# Nanobody edits against a CoA-binding domain-containing protein

The target is a CoA-binding domain-containing protein from Negativicutes.

Target sequence: MSNIDTMINLKTWAVVGATDNKEKFGYKIFKVLLDSGIDVYPINTGVTEILGRKCYPSLKDLPIKPEAVDIVVPPKVGEKIMHECAQIGIKNVWLQPGADAPQVIHVAEELGLNVVHHACVMVEMKKKEA

Starting nanobody, numbered sequentially along the chain: QVQLQESGGGLVQPGGSLRLSCAASGSTSSINSMGWYRQAPGKQREQVATITRAGVTDYADSVKGRFTISRDNAKNTVYLQMNSLKPEDTAVYYCNAYSTDPRRRIEQSWGQGTQVTVSS

All structures are predicted, and all effects on binding are computed from them rather than measured.

## CDR3 and the target loop around I64

Step 1 is I106W. Binder I106 lies against target L62, I64, K65 and I88, and shares a backbone hydrogen bond with target P63. Built from the starting design, which is the initial reference, the variant is predicted to be a far weaker binder. It cannot be placed reliably on the target, possibly because the indole ring is too bulky for this site.

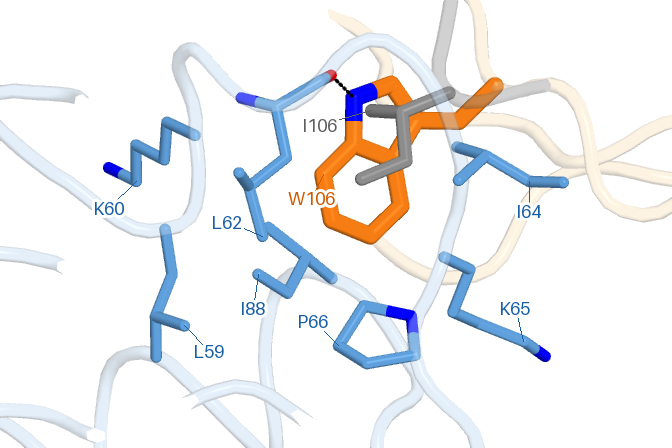
I106W, with the old side chain in gray, the new one in orange and target residues, including L62, I64 and I88, in blue. Here and below, any dashes link polar atoms that lie close in one sampled model; a bond that most other predictions lack is treated as absent in the text.

Step 2, R105G, replaces a binder arginine that only grazes target P63 and I64. The modelled complex appears much less stable than the reference, and its arrangement is uncertain. Such light contacts do not explain the loss, although glycine may loosen the CDR3 backbone.

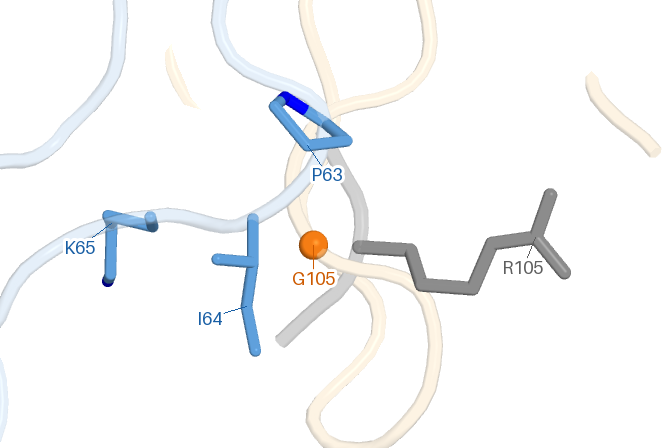
R105G laid onto the earlier design's pose, beside target P63, I64 and K65.

Step 3, I106D, puts a carboxylate where isoleucine meets target L62, I64, K65 and I88. Predicted affinity turns out far lower. No dependable binding mode emerges, perhaps because burying a charge among largely nonpolar groups is costly.

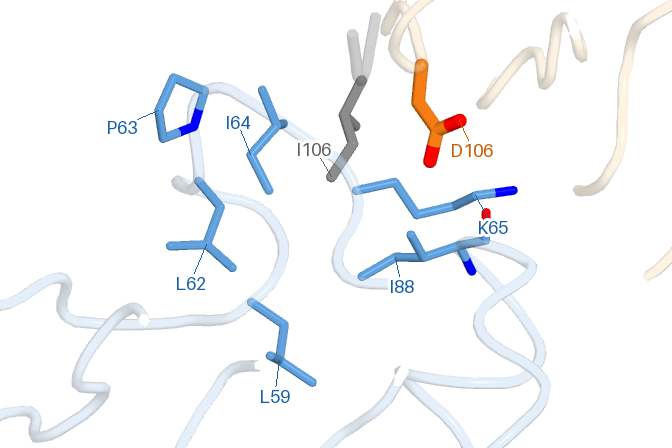
I106D among target L62, P63, I64 and I88.

Step 4, I106Y, presents a phenol ring to the same cluster of target residues. Its computed effect is to reduce binding sharply. The nanobody's position is again unresolved, suggesting that a large aromatic group cannot stand in for compact, branched isoleucine.

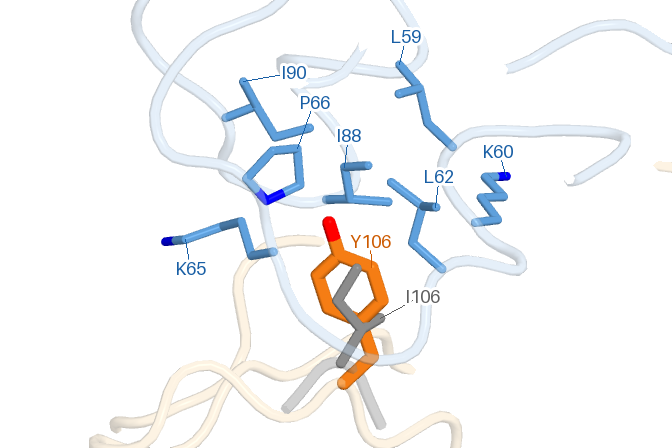
I106Y near target L62, K65 and I88.

## CDR2 and the target helices around Q87 and L111

Step 5, T52I, changes a binder threonine that rests against target A86. Predicted affinity probably rises above that of the reference, and the T52I design becomes the new reference. Binder I52 keeps the A86 contact and also reaches target Q87, plausibly because isoleucine retains the branched shape while offering more nonpolar surface.

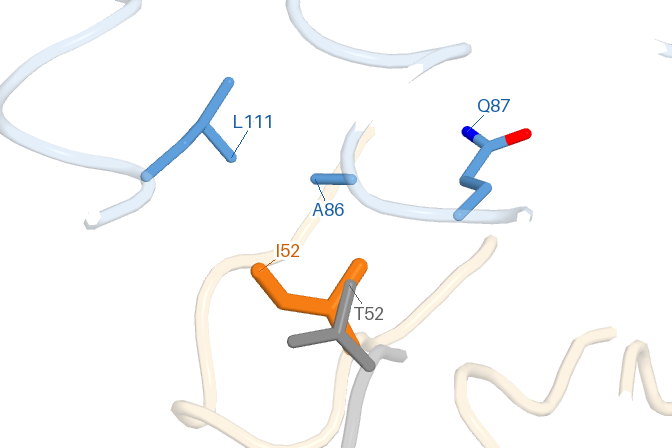
T52I beside target A86, Q87 and L111.

Step 6, I52W, enlarges the side chain now touching target A86 and Q87. The prediction flags a steep fall in affinity. With no trustworthy placement to inspect, the likely explanation is that the space beside this helix admits isoleucine but not tryptophan.

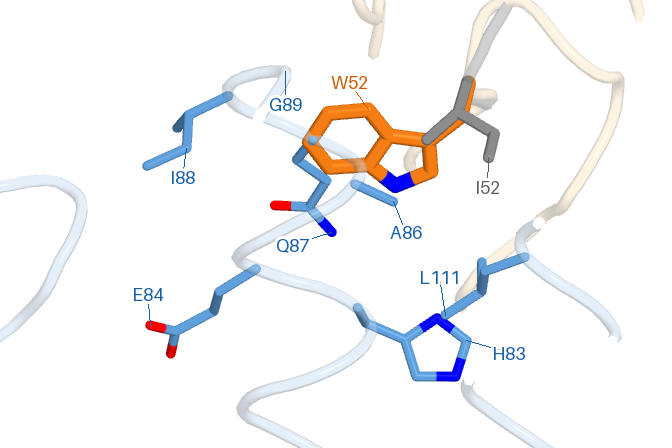
I52W laid onto the earlier design's pose, near target H83, A86, Q87 and L111.

Step 7 is V56W, at a binder valine in contact with target L111. Built from the T52I reference, this variant is predicted to be the weaker binder. W56 touches target H83 as well as L111. Target Q87 trades its hydrogen bond with binder T50 for one with Y37, and its contact with binder I52 for one with Y98. A hydrogen bond from binder T100 to the target I88 backbone also disappears. The larger ring may gain its contact by shifting the surrounding interface.

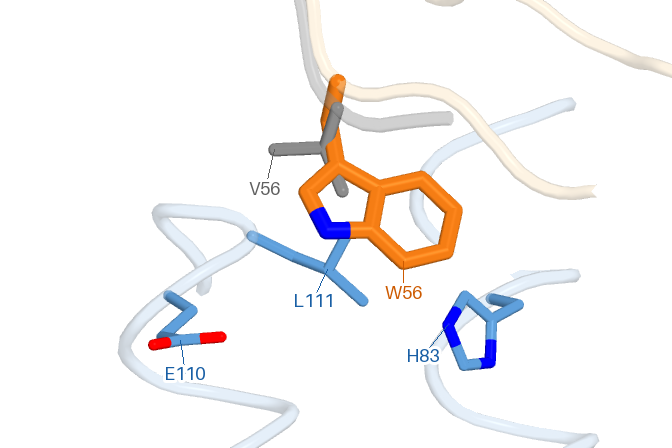
V56W with target H83, E110 and L111.

Step 8, D58N, neutralizes a binder residue lying against target H83. The modelled complex appears about as stable as the reference, and the edit is not retained. N58 still meets H83, while target Q87 hydrogen-bonds to binder Q47 instead of T50 and gains contact with binder Y98. The charge seems dispensable in this design.

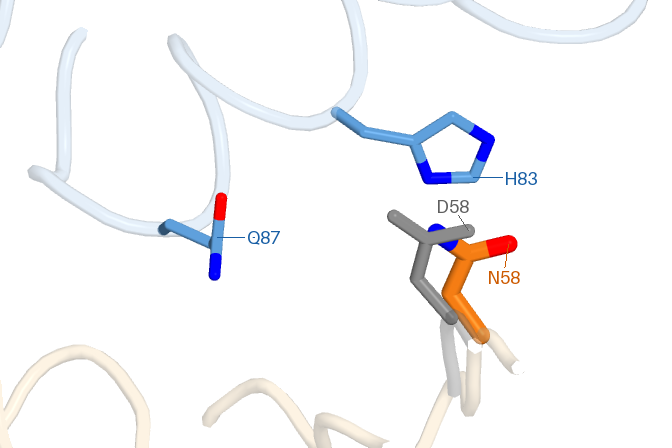
D58N beside target H83 and Q87.

Step 9, T50Q, lengthens a binder side chain that touches and hydrogen-bonds to target Q87. Predicted affinity turns out essentially unchanged, so T50 stays. Glutamine preserves both interactions, which may explain the tolerance. Binder Y98 replaces I52 against Q87, and binder T100 loses its bond to target I88.

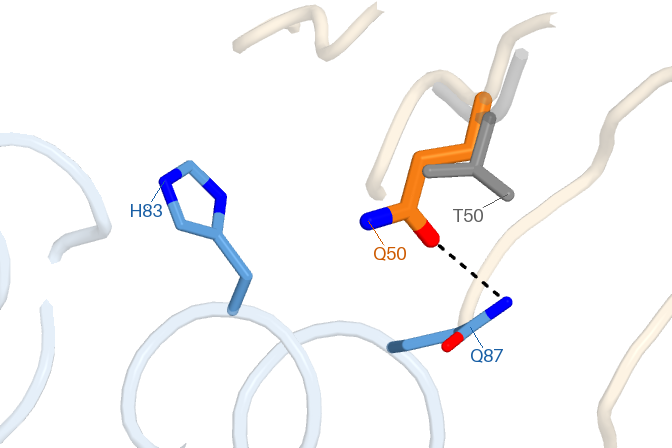
T50Q with target H83 and Q87.

Step 10, T57N, alters a binder residue that only brushes target H83. Its computed effect is to leave binding much as it was, and the reference stands. N57 has no persistent target contact, consistent with a peripheral role. Binder R53 gains a hydrogen bond to the target L111 backbone, perhaps offsetting the loss of the binder's T50 and T100 hydrogen bonds and of I52 packing against target Q87.

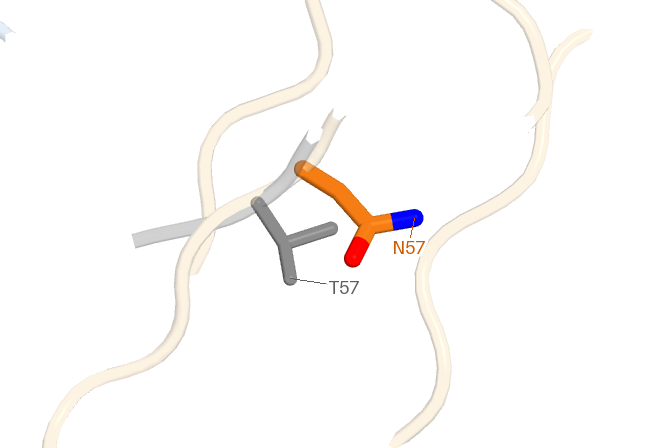
T57N, with no target residue close enough to be drawn.

## CDR1 and the target backbone around I88

Step 11 is N32S. Binder N32 hydrogen-bonds to the target I88 backbone and sits against I88 and G89. Predicted affinity probably stays level with the reference, and the edit is not carried forward. S32 bonds to the target Q87 backbone instead, while binder T100 loses its bond to I88. Either small polar residue apparently finds a backbone partner here.

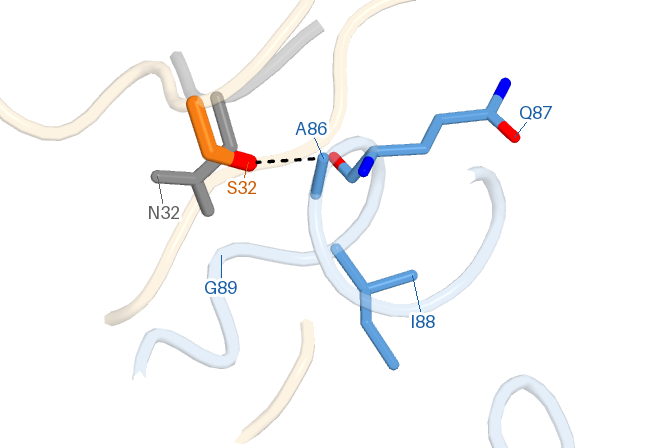
N32S beside target A86, Q87, I88 and G89.

Step 12, N32F, exchanges the same amide, next to target I88 and G89, for a phenyl ring. The prediction flags a large drop in affinity and yields no reliable bound arrangement. Phenylalanine cannot supply the side-chain hydrogen bond and probably crowds the target backbone.

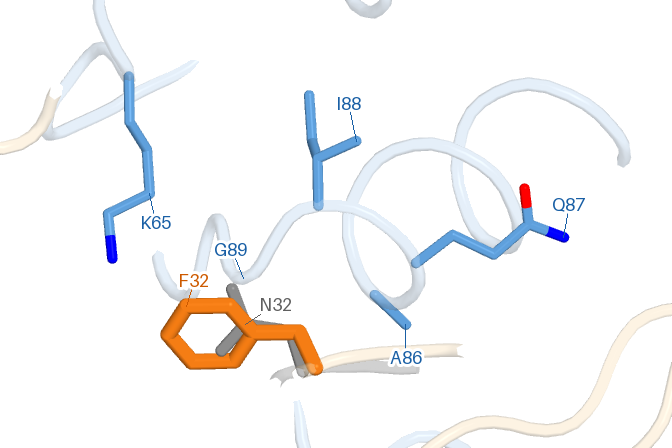
N32F near target K65, Q87, I88 and G89.

## CDR3 along target K65 and T12

Step 13, R103K, replaces a binder arginine in marginal contact with target I64. Built from the T52I reference, the variant is predicted to bind neither more strongly nor more weakly, and is set aside. K103 makes no lasting contact, and the bond between binder T100 and target I88 is lost. Neither interaction seems to contribute much.

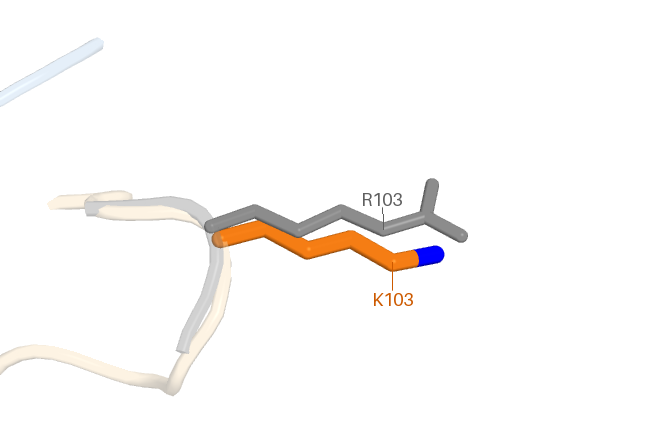
R103K, with no target residue within drawing distance.

Step 14, I106T, places a smaller, polar branched residue where isoleucine contacts target L62, I64, K65 and I88. The modelled complex appears less stable than the reference. T106 hydrogen-bonds to the target backbone at L62 and P63 and lies against P63, I64 and K65, while binder R104 gains packing with K65. However, position 106 no longer packs against L62 or I88, suggesting that polar bonds do not repay the lost nonpolar contact.

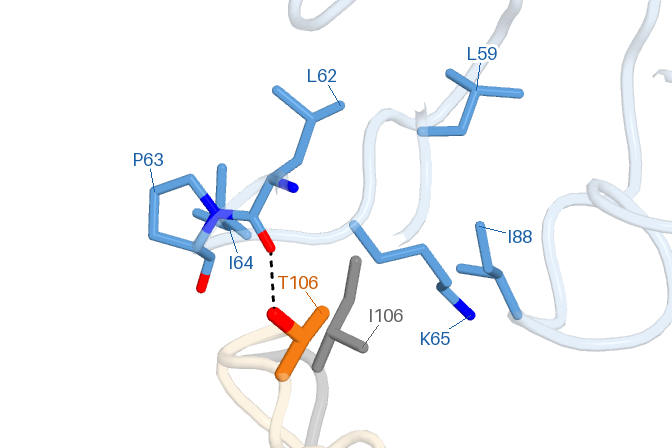
I106T among target L62, P63, I64, K65 and I88.

Step 15, I106R, brings a long cationic side chain to the isoleucine site between that target loop and I88. Predicted affinity turns out far lower. The complex has no well-defined geometry, and both length and charge probably conflict with a compact hydrophobic site.

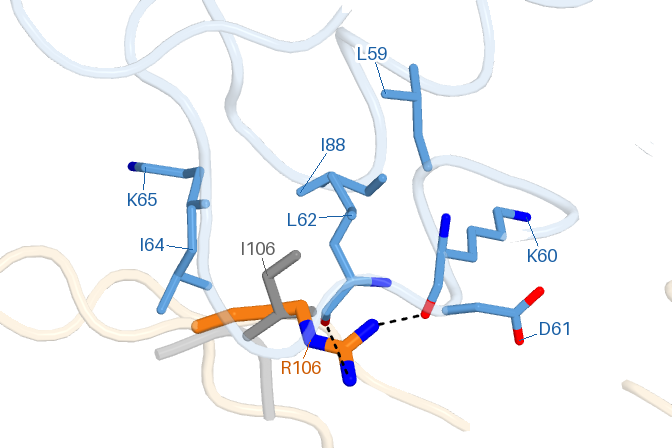
I106R near target K60, L62, I64, K65 and I88.

Step 16 is R104Y. Binder R104 hydrogen-bonds to target T12, touches target I64 and pairs its backbone with that of target K65. The computed effect is to reduce binding, so R104 stays. Y104 retains only the backbone bond, which suggests that a rigid phenol cannot reproduce the flexible reach and hydrogen bonding of arginine.

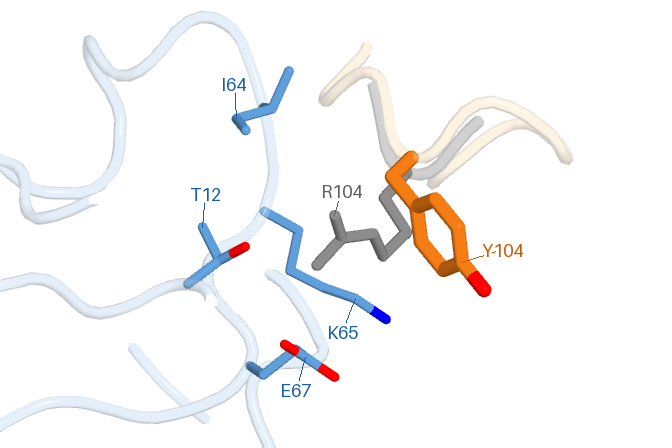
R104Y with target T12, I64, K65 and E67.

## CDR2 near target L111

Step 17, A54R, changes a binder alanine that has no consistent contact with the target. Predicted affinity probably rises above that of the reference, and the edit is kept. R54 lies against target L111 and G112. Elsewhere, binder D58 gains a salt bridge to target K80, while binder T100 loses its contact with target K65 and its bond to I88. The long side chain may help by extending the packed surface, although that contribution cannot be separated from the new salt bridge.

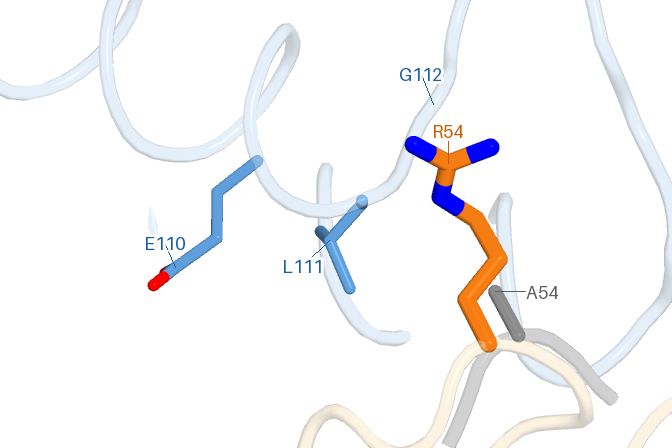
A54R beside target E110, L111 and G112.

## The interface as a whole

The best design overall is T52I+A54R. It is predicted to bind far better than the starting nanobody, with moderate confidence in the modelled interface.

Final sequence: QVQLQESGGGLVQPGGSLRLSCAASGSTSSINSMGWYRQAPGKQREQVATIIRRGVTDYADSVKGRFTISRDNAKNTVYLQMNSLKPEDTAVYYCNAYSTDPRRRIEQSWGQGTQVTVSS

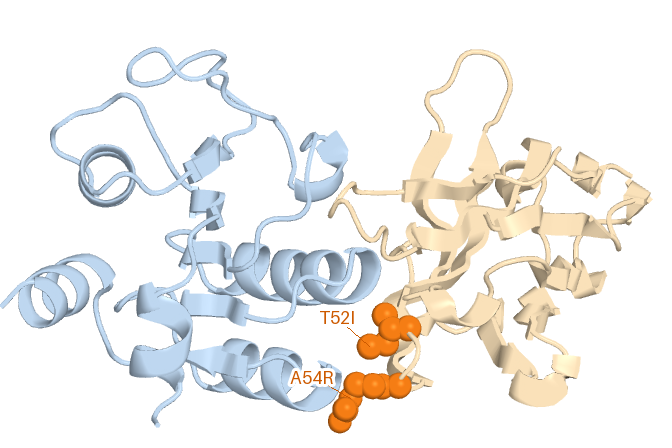
The final complex, with the target in pale blue, the binder in pale orange and the side chains changed by T52I+A54R as orange spheres.

In CDR3, the predictions favor a compact hydrophobic residue at binder position 106, against target L62, I64, K65 and I88, where isoleucine outperforms every replacement tried. They also favor arginine at 104, reaching target T12, and arginine over glycine at 105.

Around target Q87 and I88, the models favor a small polar residue at binder position 32 and accept threonine or glutamine as the hydrogen-bonding group at 50. Binder S33 and Y98 also contact this region, and binder Y37 bonds to target K60, although these remain untested. In CDR2, the preferred combination is isoleucine at 52, arginine at 54 and valine at 56, all meeting target L111, with binder D58 pairing with target K80.

The predictions disfavor bulky aromatics at binder positions 32, 52, 56, 104 and 106, and charged or polar side chains at 106. They favor preserving the close-fitting contacts, enlarging position 52 only modestly and adding reach at the edge of the interface.